# Exploring a minibinder for 15-hydroxyprostaglandin dehydrogenase

The target is 15-hydroxyprostaglandin dehydrogenase [NAD(+)] from Myrmicinae.

Target sequence: MDNVESKTAIVTGAGAGIGYHITEDLLRKGAKKVAILDLPVERCYNATVTLQEKFGKERVIFFPIDVTNLEAYNETFKQVIKAFNGLDILVNNAGICNDRCFEQTFAVNVIAVIRGSLLALDYMGKHKGGKGGTIVNVASMAGLGPFCTCPVYCSSKYAVVGFGSSLEVIYR

Starting binder: DDLEYEAASLVLSIIFSSKDEKEGRVKEIKIKDENGKEIVLVKIFVNKKDGVRIYKIVIFFRRR

Modelled complex:
């Protein structure tokens, strides 16, 4: 019975790649509103305009944000919930591969994912009076096959898997 | 990219394909080229916590 029809969503890293296609498919499947959370750069504005031309300006809205700025991320998350009158789906897709800067890689791939997930659980969680929802953590091993040759990137993706598994334990 | 599009479509079809998944269930989905060779492997883990479904989706793109 579950479907996307009339649901609201946040997709991080939605200005390109898998995040963009997830956003497009959500809209094609009848999502009411999808928030694109990505950097304030021309590629992301263009992606937003393209999707708005296909599905309507009111169904896909760009929220420019660097998800590693955790205070701004908290504020943007609240702004989306207010603008959409709720939130049903969070897609944590933003990610970078920069083995020269492990701190930024972990800030994007791990810390921002954890921050978004905790914000979503705080809003959606039934123990907090929420109505439930869906969190999707996407980890791509592009160009890596079954073995990872980018140690920082791969480590960050395993950390996200570990976070999700540990959440299962906290509120059983 | 065509592989990214197919992966994204698979992710959503799994997440919203209709049924409550059992917690801890692992699904594997393979995308193959025209010769039957595996080019994408998607592993999906699902948990439920406090009325929230949490999907972990790991996508492996095979080198060509």
């Amino acid at each position: 019975m579950d479907n996307v029809e009339s649901k609201t969503a946040i997709v991080t890293g939605a200005g390109a790649g898998i995040g963009y296609h997830i956003t497009e498919d959500l809209l094609r499947k009848g999502a009411k509103k999808v928030a694109i959370l990505d950097l304030p750069v021309e590629r992301c504005y263009n992606a937003t305009v393209t999707l708005q031309e296909k599905f309507g300006k009111e169904r896909v809205i760009f929220f420019p944000i660097d998800v590693t700025n955790l205070e701004a991320y908290n504020e943007t998350f609240k702004q989306v919930i207010k603008a959409f009158n709720g939130l049903d789906i969070l897609v944590n897709n933003a990610g970078i591969c920069n083995d020269r800067c492990f701190e930024q890689t972990f800030a994007v791939n791990v810390i921002a994912v954890i921050r978004g997930s905790l914000l979503a659980l705080d809003y959606m969680g039934k123990h907090k009076g929420g109505k439930g929802g869906t969190i999707v953590n996407v980890a791509s091993m592009a160009g890596l096959g079954p073995f990872c040759t980018c140690p920082v990137y791969c480590s960050s993706k395993y950390a996200v898997v570990g976070f999700g598994s540990s959440l299962e334990v906290i509120y059983r | 990219d065509d592989l990214e599009y197919e992966a994204a479509s698979l992710v959503l079809s799994i997440i919203f394909s209709s049924k409550d998944e059992k917690e801890g269930r692992v699904k594997e989905i393979k995308i193959k080229d025209e010769n039957g060779k595996e080019i994408v492997l998607v592993k999906i883990f699902v948990n439920k916590k406090d009325g929230v479904r949490i999907y972990k989706i790991v996508i492996f793109f095979r080198r060509r």

All structures and outcomes here are computed rather than measured, and real binding may differ.

## Trial 1

True or false: a binder with V11I, K49D, K56R and F60Y would outperform the starting design.

Prediction: False, the two would tie.

Binder D49 keeps touching target Y171 but loses the lysine's backbone hydrogen bonds to target L167 and E168. Binder Y60 stays against target M141, while I11 and R56 make little contact. The starting design stays.

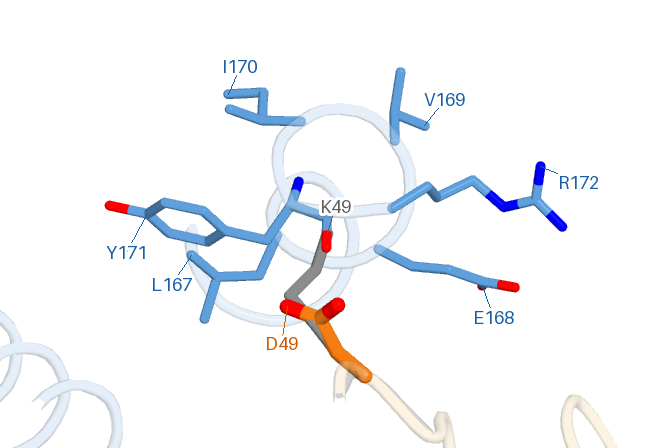
K49D near target L167, E168 and Y171, with the old side chain gray, the new one orange and target residues blue. Only one of the repeated predictions is pictured each time, with dashes for its possible hydrogen bonds; the text goes by what most predictions agree on, which may be fewer bonds.

## Trial 2

Do K56D and I57V do anything to binding at all?

Prediction: Yes, they strengthen it.

Both sit in the binder's third strand, which pairs with a target strand. Binder D56 still touches target V161 and adds a hydrogen bond to target N137, plausibly helped by its short, bond-accepting side chain. Binder V57 loses contact with target V136 but preserves the backbone pairing. Both replacements are carried forward.

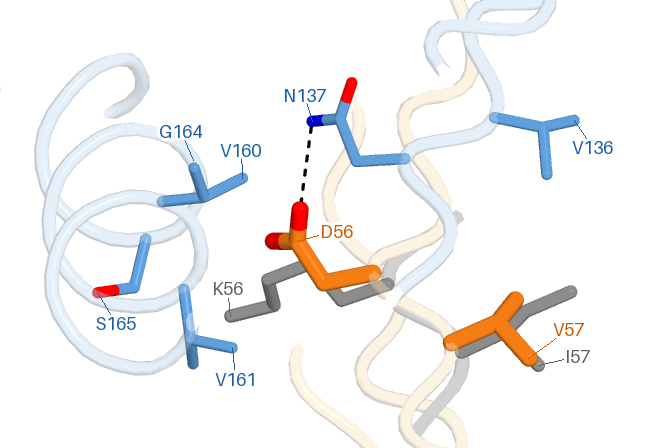
K56D and I57V beside target V136, N137 and V161.

## Trial 3

What happens to binding when the binder carries Y5E, N47R, K49I and D50Q?

Prediction: Binding probably improves.

In the binder's second strand, I49 extends its contact from target Y171 to L167 and E168, and R47 adds a hydrogen bond to target S165. Loop residue Q50 now reaches target Y171. Together these may outweigh placing binder E5 near the similarly charged target E24. All four are kept.

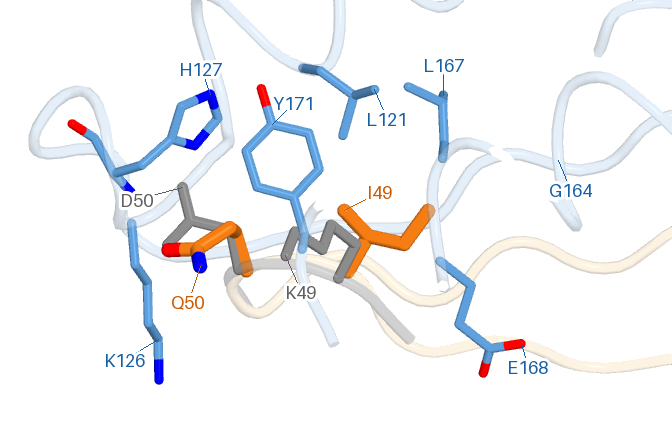
D50Q and K49I near target H127, L167, E168 and Y171.

## Trial 4

Do I15S and V58M sacrifice binding strength?

Prediction: No, strength is preserved.

In the binder's helix, S15 touches target V136 as isoleucine does. The longer binder M58 reaches beyond target M141 to A139, K157 and Y158, yet the pair brings no net gain. Neither is kept.

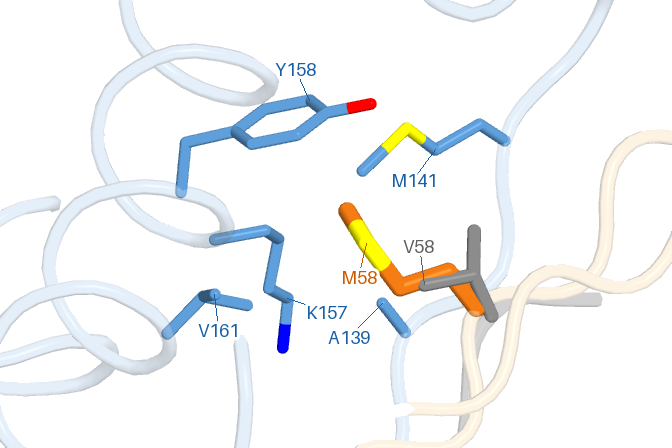
V58M beside target A139, M141, K157 and Y158.

## Trial 5

What is your best estimate: do R62K and R63Q strengthen, weaken or preserve binding?

Prediction: They preserve it, by this estimate.

These arginines in the binder's tail only graze target L144 and G143, so losing those contacts probably costs little. The best design so far stands.

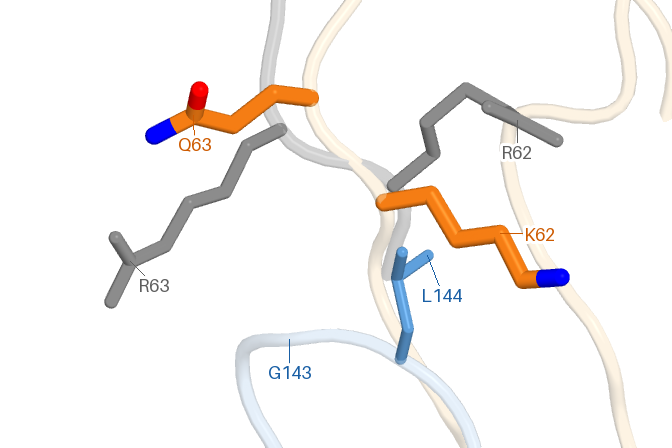
R62K and R63Q near target G143 and L144.

## Trial 6

True or false: the V52Y, R53M variant would outperform the best design so far.

Prediction: False, it would underperform.

Binder V52 nestles among target L121, M124 and I135. The bulkier tyrosine loses I135, and nearby binder Q50 loses its hydrogen bonds to target K126 and H127, suggesting a poor fit. Binder M53 keeps its backbone bonds but gives up a positive charge, which may also matter. Both are dropped.

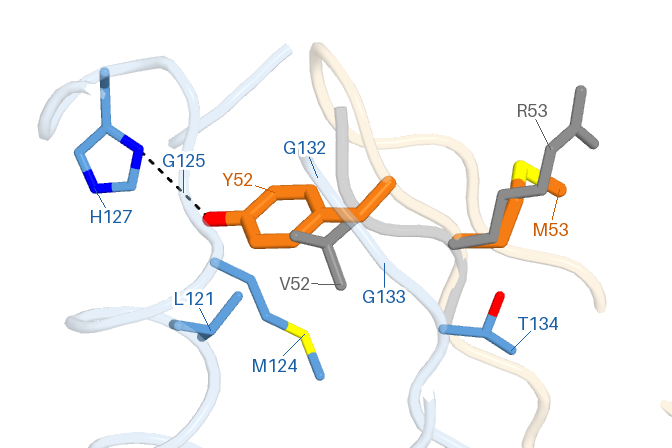
V52Y and R53M near target L121, M124 and G133.

## Trial 7

Do E21Y and I59Y change binding at all?

Prediction: Yes, they weaken it greatly.

Binder loop position 21 has no lasting target contact either way. In the third strand, Y59 presses against target I18, V138 and S140, while binder F61 loses its backbone bond to target M141. The ring may crowd the strand pairing. Neither is kept.

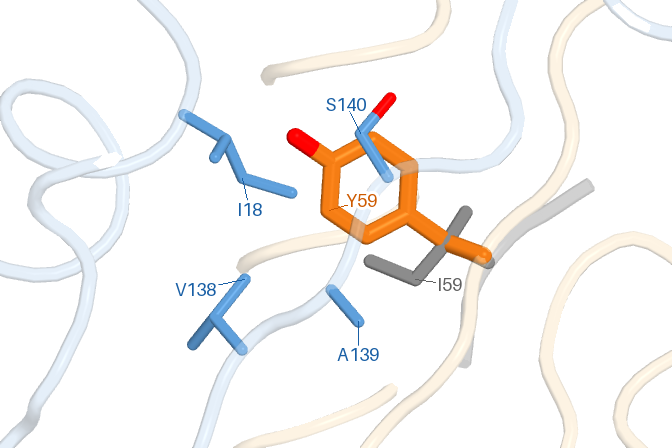
I59Y among target I18, V138 and S140.

## Trial 8

What happens to binding with F16W, R53N, F61Y and R63E?

Prediction: Binding probably deteriorates.

At the end of the binder's helix, W16 trades contact with target T134 for D2. Binder N53 and Y61 preserve their contacts, and E63 has no stable partner. Added bulk at 16 or lost charge at 53 could contribute, but their effects cannot be separated. The set is discarded.

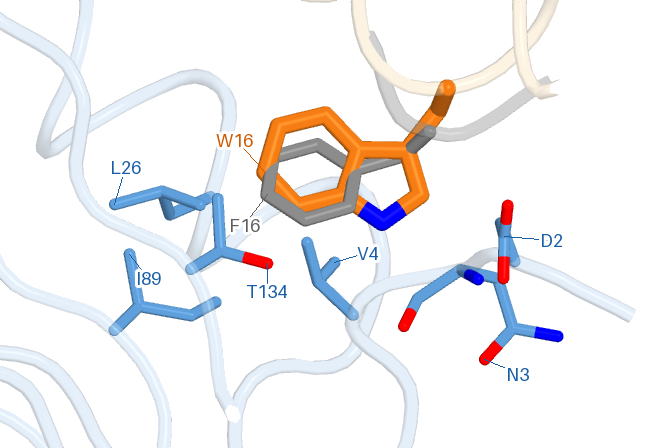
F16W near target D2, V4, I89 and T134.

## Trial 9

Do S9N and Y55N sacrifice binding strength?

Prediction: Yes, strength is sacrificed.

Binder position 9 stays at the edge of the interface. In the third strand, N55 adds a hydrogen bond to the target I135 backbone but loses the tyrosine's contact with target T134. The new bond may not repay the missing ring. Both are dropped.

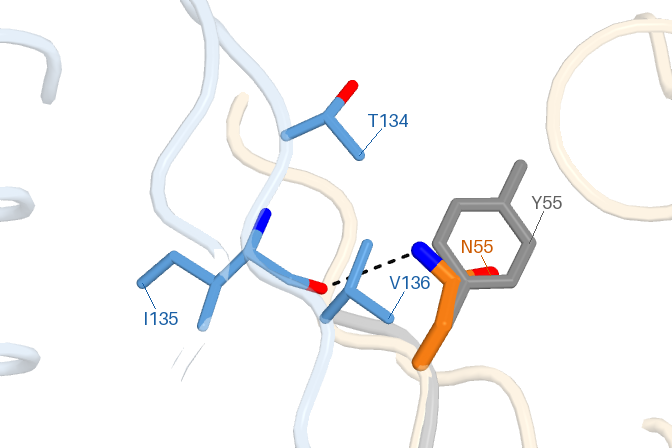
Y55N beside target T134, I135 and V136.

## Trial 10

Would you estimate that F16W and I59L strengthen, weaken or preserve binding?

Prediction: They weaken it, by this estimate.

Binder W16 now reaches target L26 and loses N3. Binder L59, like tyrosine earlier, touches target I18, V138 and S140, and binder F61 again loses its backbone bond to target M141. Isoleucine's branching near the backbone may suit this strand better, though tryptophan could share the blame. Neither is kept.

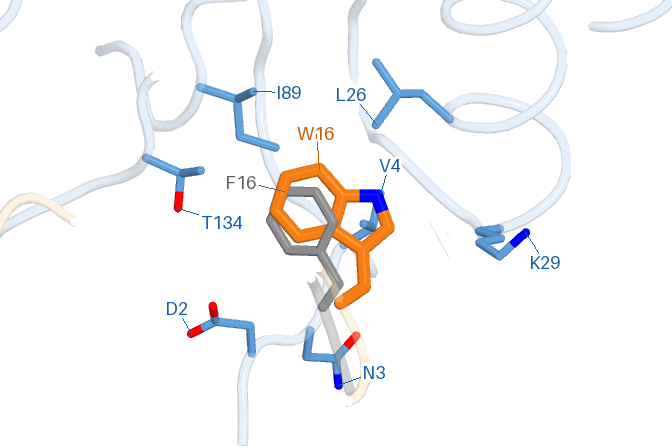
F16W near target V4, L26, I89 and T134.

## Trial 11

True or false: the I54V, V58D variant would outperform the best design so far.

Prediction: True, it would outperform it.

Binder V54 preserves contact with target I135. Binder D58 exchanges contact with target M141 for a salt bridge to target K157, a charge pairing that neither valine nor methionine can offer. That is the likelier source of the gain, and both replacements are carried forward.

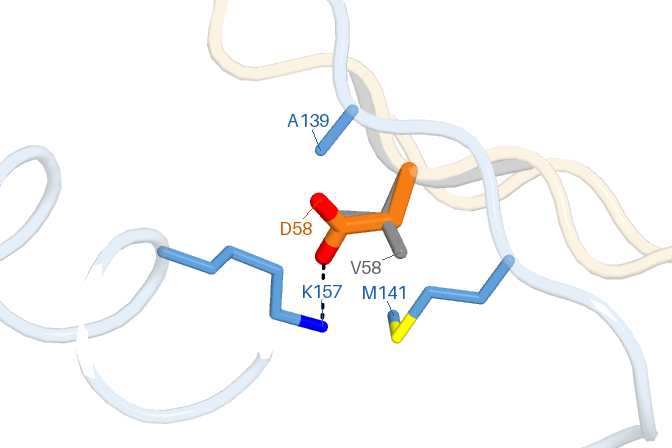
V58D near target M141 and K157.

## Trial 12

Do S13D and R53K do anything to binding?

Prediction: Not really, they are neutral.

In the binder's helix, D13 forms a salt bridge with target K29 but also approaches the negative target D25, so attraction and repulsion may cancel. Binder K53 keeps its backbone bonds and pairs with target D2. Neither is adopted.

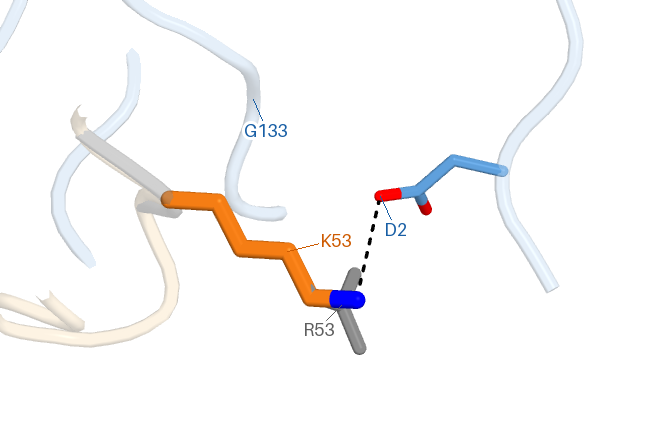
R53K near target D2 and G133.

## Trial 13

What happens to binding when the binder carries K48D and R53K?

Prediction: Binding probably stays level.

Binder position 48 only brushes target E168, which may be why reversing its charge matters little. Binder K53 again preserves the backbone pairing, this time without a salt bridge. The best design so far stays.

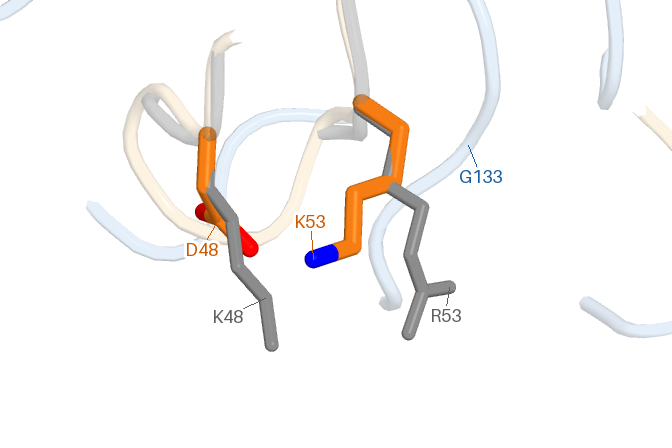
R53K and K48D, shown with target G133.

## Trial 14

Do S9R and V11T cost any binding strength?

Prediction: No, strength is preserved.

Binder R9 reaches farther than serine, resting against target D25 and R28, but the like charge of R28 may offset any benefit. Binder position 11 has no lasting target contact before or after. Neither is kept.

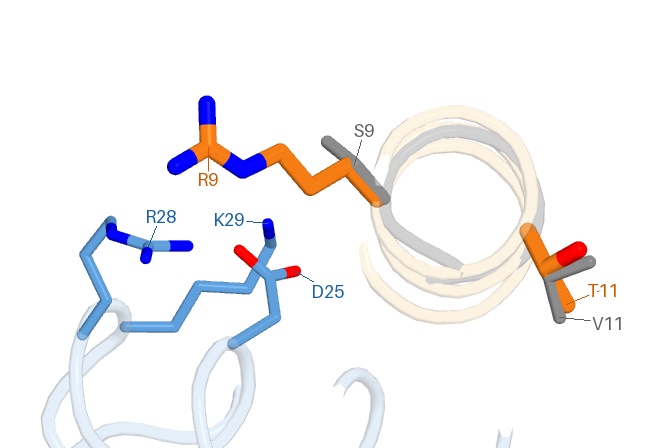
S9R and V11T, shown with target D25, R28 and K29.

## Trial 15

By your best estimate, do S17K and R62F strengthen, weaken or preserve binding?

Prediction: They preserve it, by this estimate.

Both binder loop positions start without stable partners. K17 now grazes target D2, and F62 lies against target L144 and G145, but these peripheral contacts seem to add little. The pair is set aside.

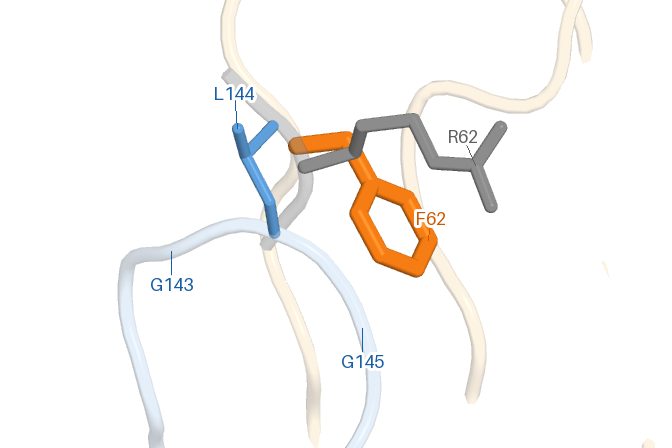
R62F beside target L144 and G145.

## Trial 16

True or false: the V57L, F61A variant would outperform the best design so far.

Prediction: False, it would underperform by a wide margin.

Binder L57 gains contact with target V136. Binder A61, however, loses the phenylalanine's contact with target I18 and its backbone bonds to target M141 and G143. Neighboring binder residues lose contacts too, suggesting that the ring anchors this end of the strand, although leucine may contribute to the loss. Both are dropped.

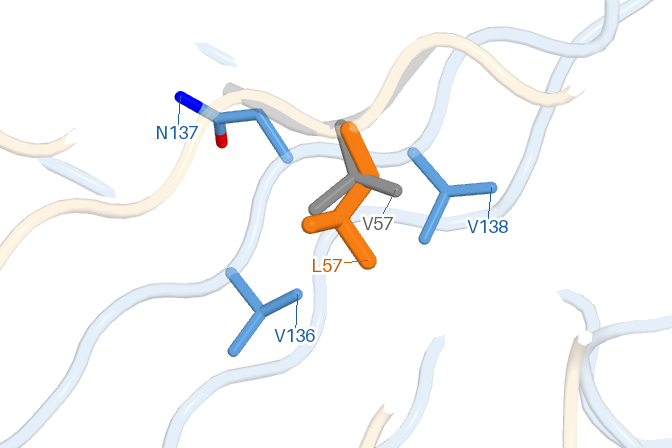
V57L beside target V136, N137 and V138.

## Trial 17

Do E5L, F16Y, R53M and D58E affect binding at all?

Prediction: Yes, they weaken it.

Binder E58 retains the salt bridge to target K157, and L5 loosens contact with target H21. Binder Y16 leaves target I89 and T134 for N3 and K29, perhaps because its hydroxyl suits the nonpolar patch poorly. Binder M53 again keeps its backbone bonds but removes a charge. None is kept.

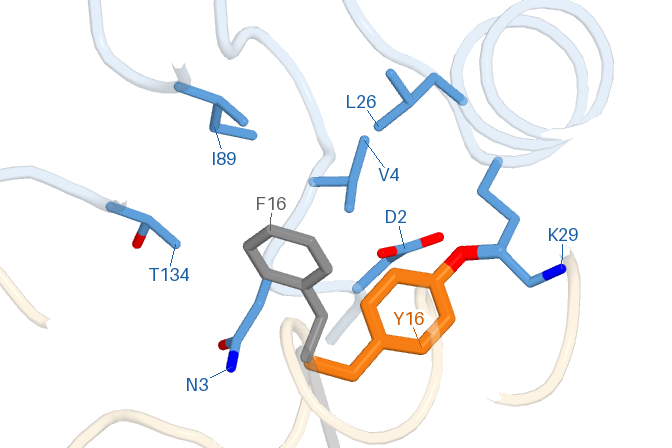
F16Y near target N3, K29, I89 and T134.

## Trial 18

What happens to binding with E4V and L12M?

Prediction: Binding probably stays level.

In the binder's helix, V4 keeps contact with target G17 and I18 and adds H21. Binder M12 meets target I22, D25 and L26 just as leucine does, so either nonpolar side chain seems to fit. The best design so far stands.

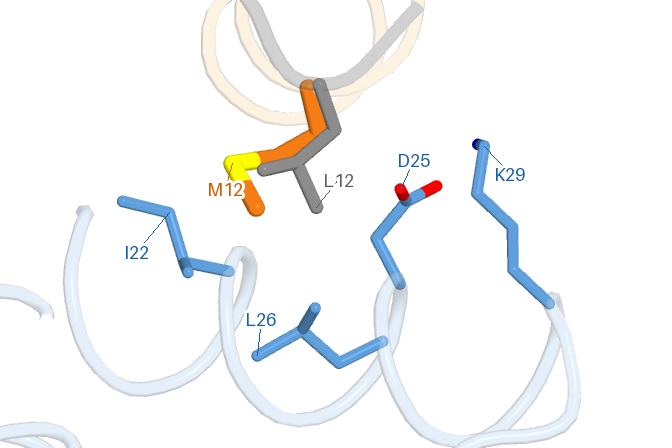
L12M against target I22, D25 and L26.

## Trial 19

Do L12E and F16Y sacrifice binding strength?

Prediction: Yes, a great deal is sacrificed.

Binder E12 gains a salt bridge to target K29 but loses target I22 and brings a charge against the nonpolar target L26. Binder Y16 again loses target I89 and T134. Together they probably undermine the helix's hydrophobic footing, and both are dropped.

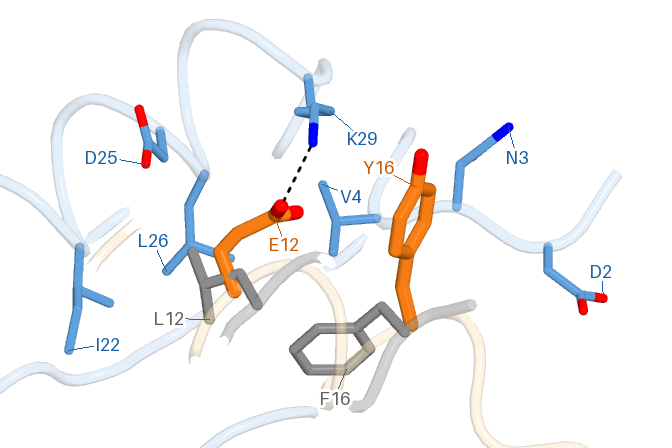
F16Y and L12E near target V4, I22, L26 and K29.

## The final design and what the target wants

The best design overall comes from trial 11 and carries Y5E, N47R, K49I, D50Q, I54V, K56D, I57V and V58D. It is predicted to bind far better than the starting design, with a confidently modelled interface.

Final binder: DDLEEEAASLVLSIIFSSKDEKEGRVKEIKIKDENGKEIVLVKIFVRKIQGVRVYDVDIFFRRR

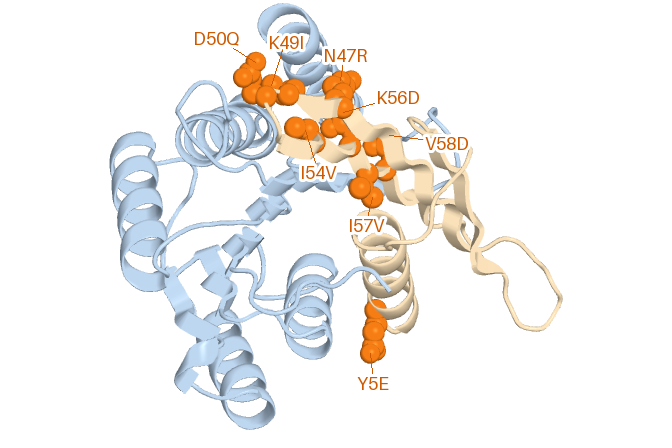
The whole final complex, with the target pale blue, the binder pale orange and side chains that differ from the start as orange spheres.

Because every trial combines replacements, preferences at single positions are inferences. The predictions favor a binder strand, residues 51 to 61, whose backbone pairs with target G133 through G143. Along it they favor compact V52, V54 and V57, isoleucine at 59, and the rings of Y55 and F61. They also favor acidic side chains with specific partners: binder D56 for target N137 and binder D58 for target K157. Binder position 53 accepts arginine or lysine, while every variant uncharged there fares worse, for reasons the contacts do not settle.

Beside that strand, the predictions favor binder R47 against target S165, nonpolar binder I49 against target L167 and Y171, and binder Q50 near target H127. On the binder's helix, they favor leucine or methionine at 12, facing target I22 and L26, and phenylalanine at 16, facing target V4 and I89.

They disfavor designs with added bulk at binder positions 16, 52 or 59, a charge at 12, or no ring at 55 or 61. Extra contacts at the edges, such as binder positions 9, 17 and 62, bring no predicted gain.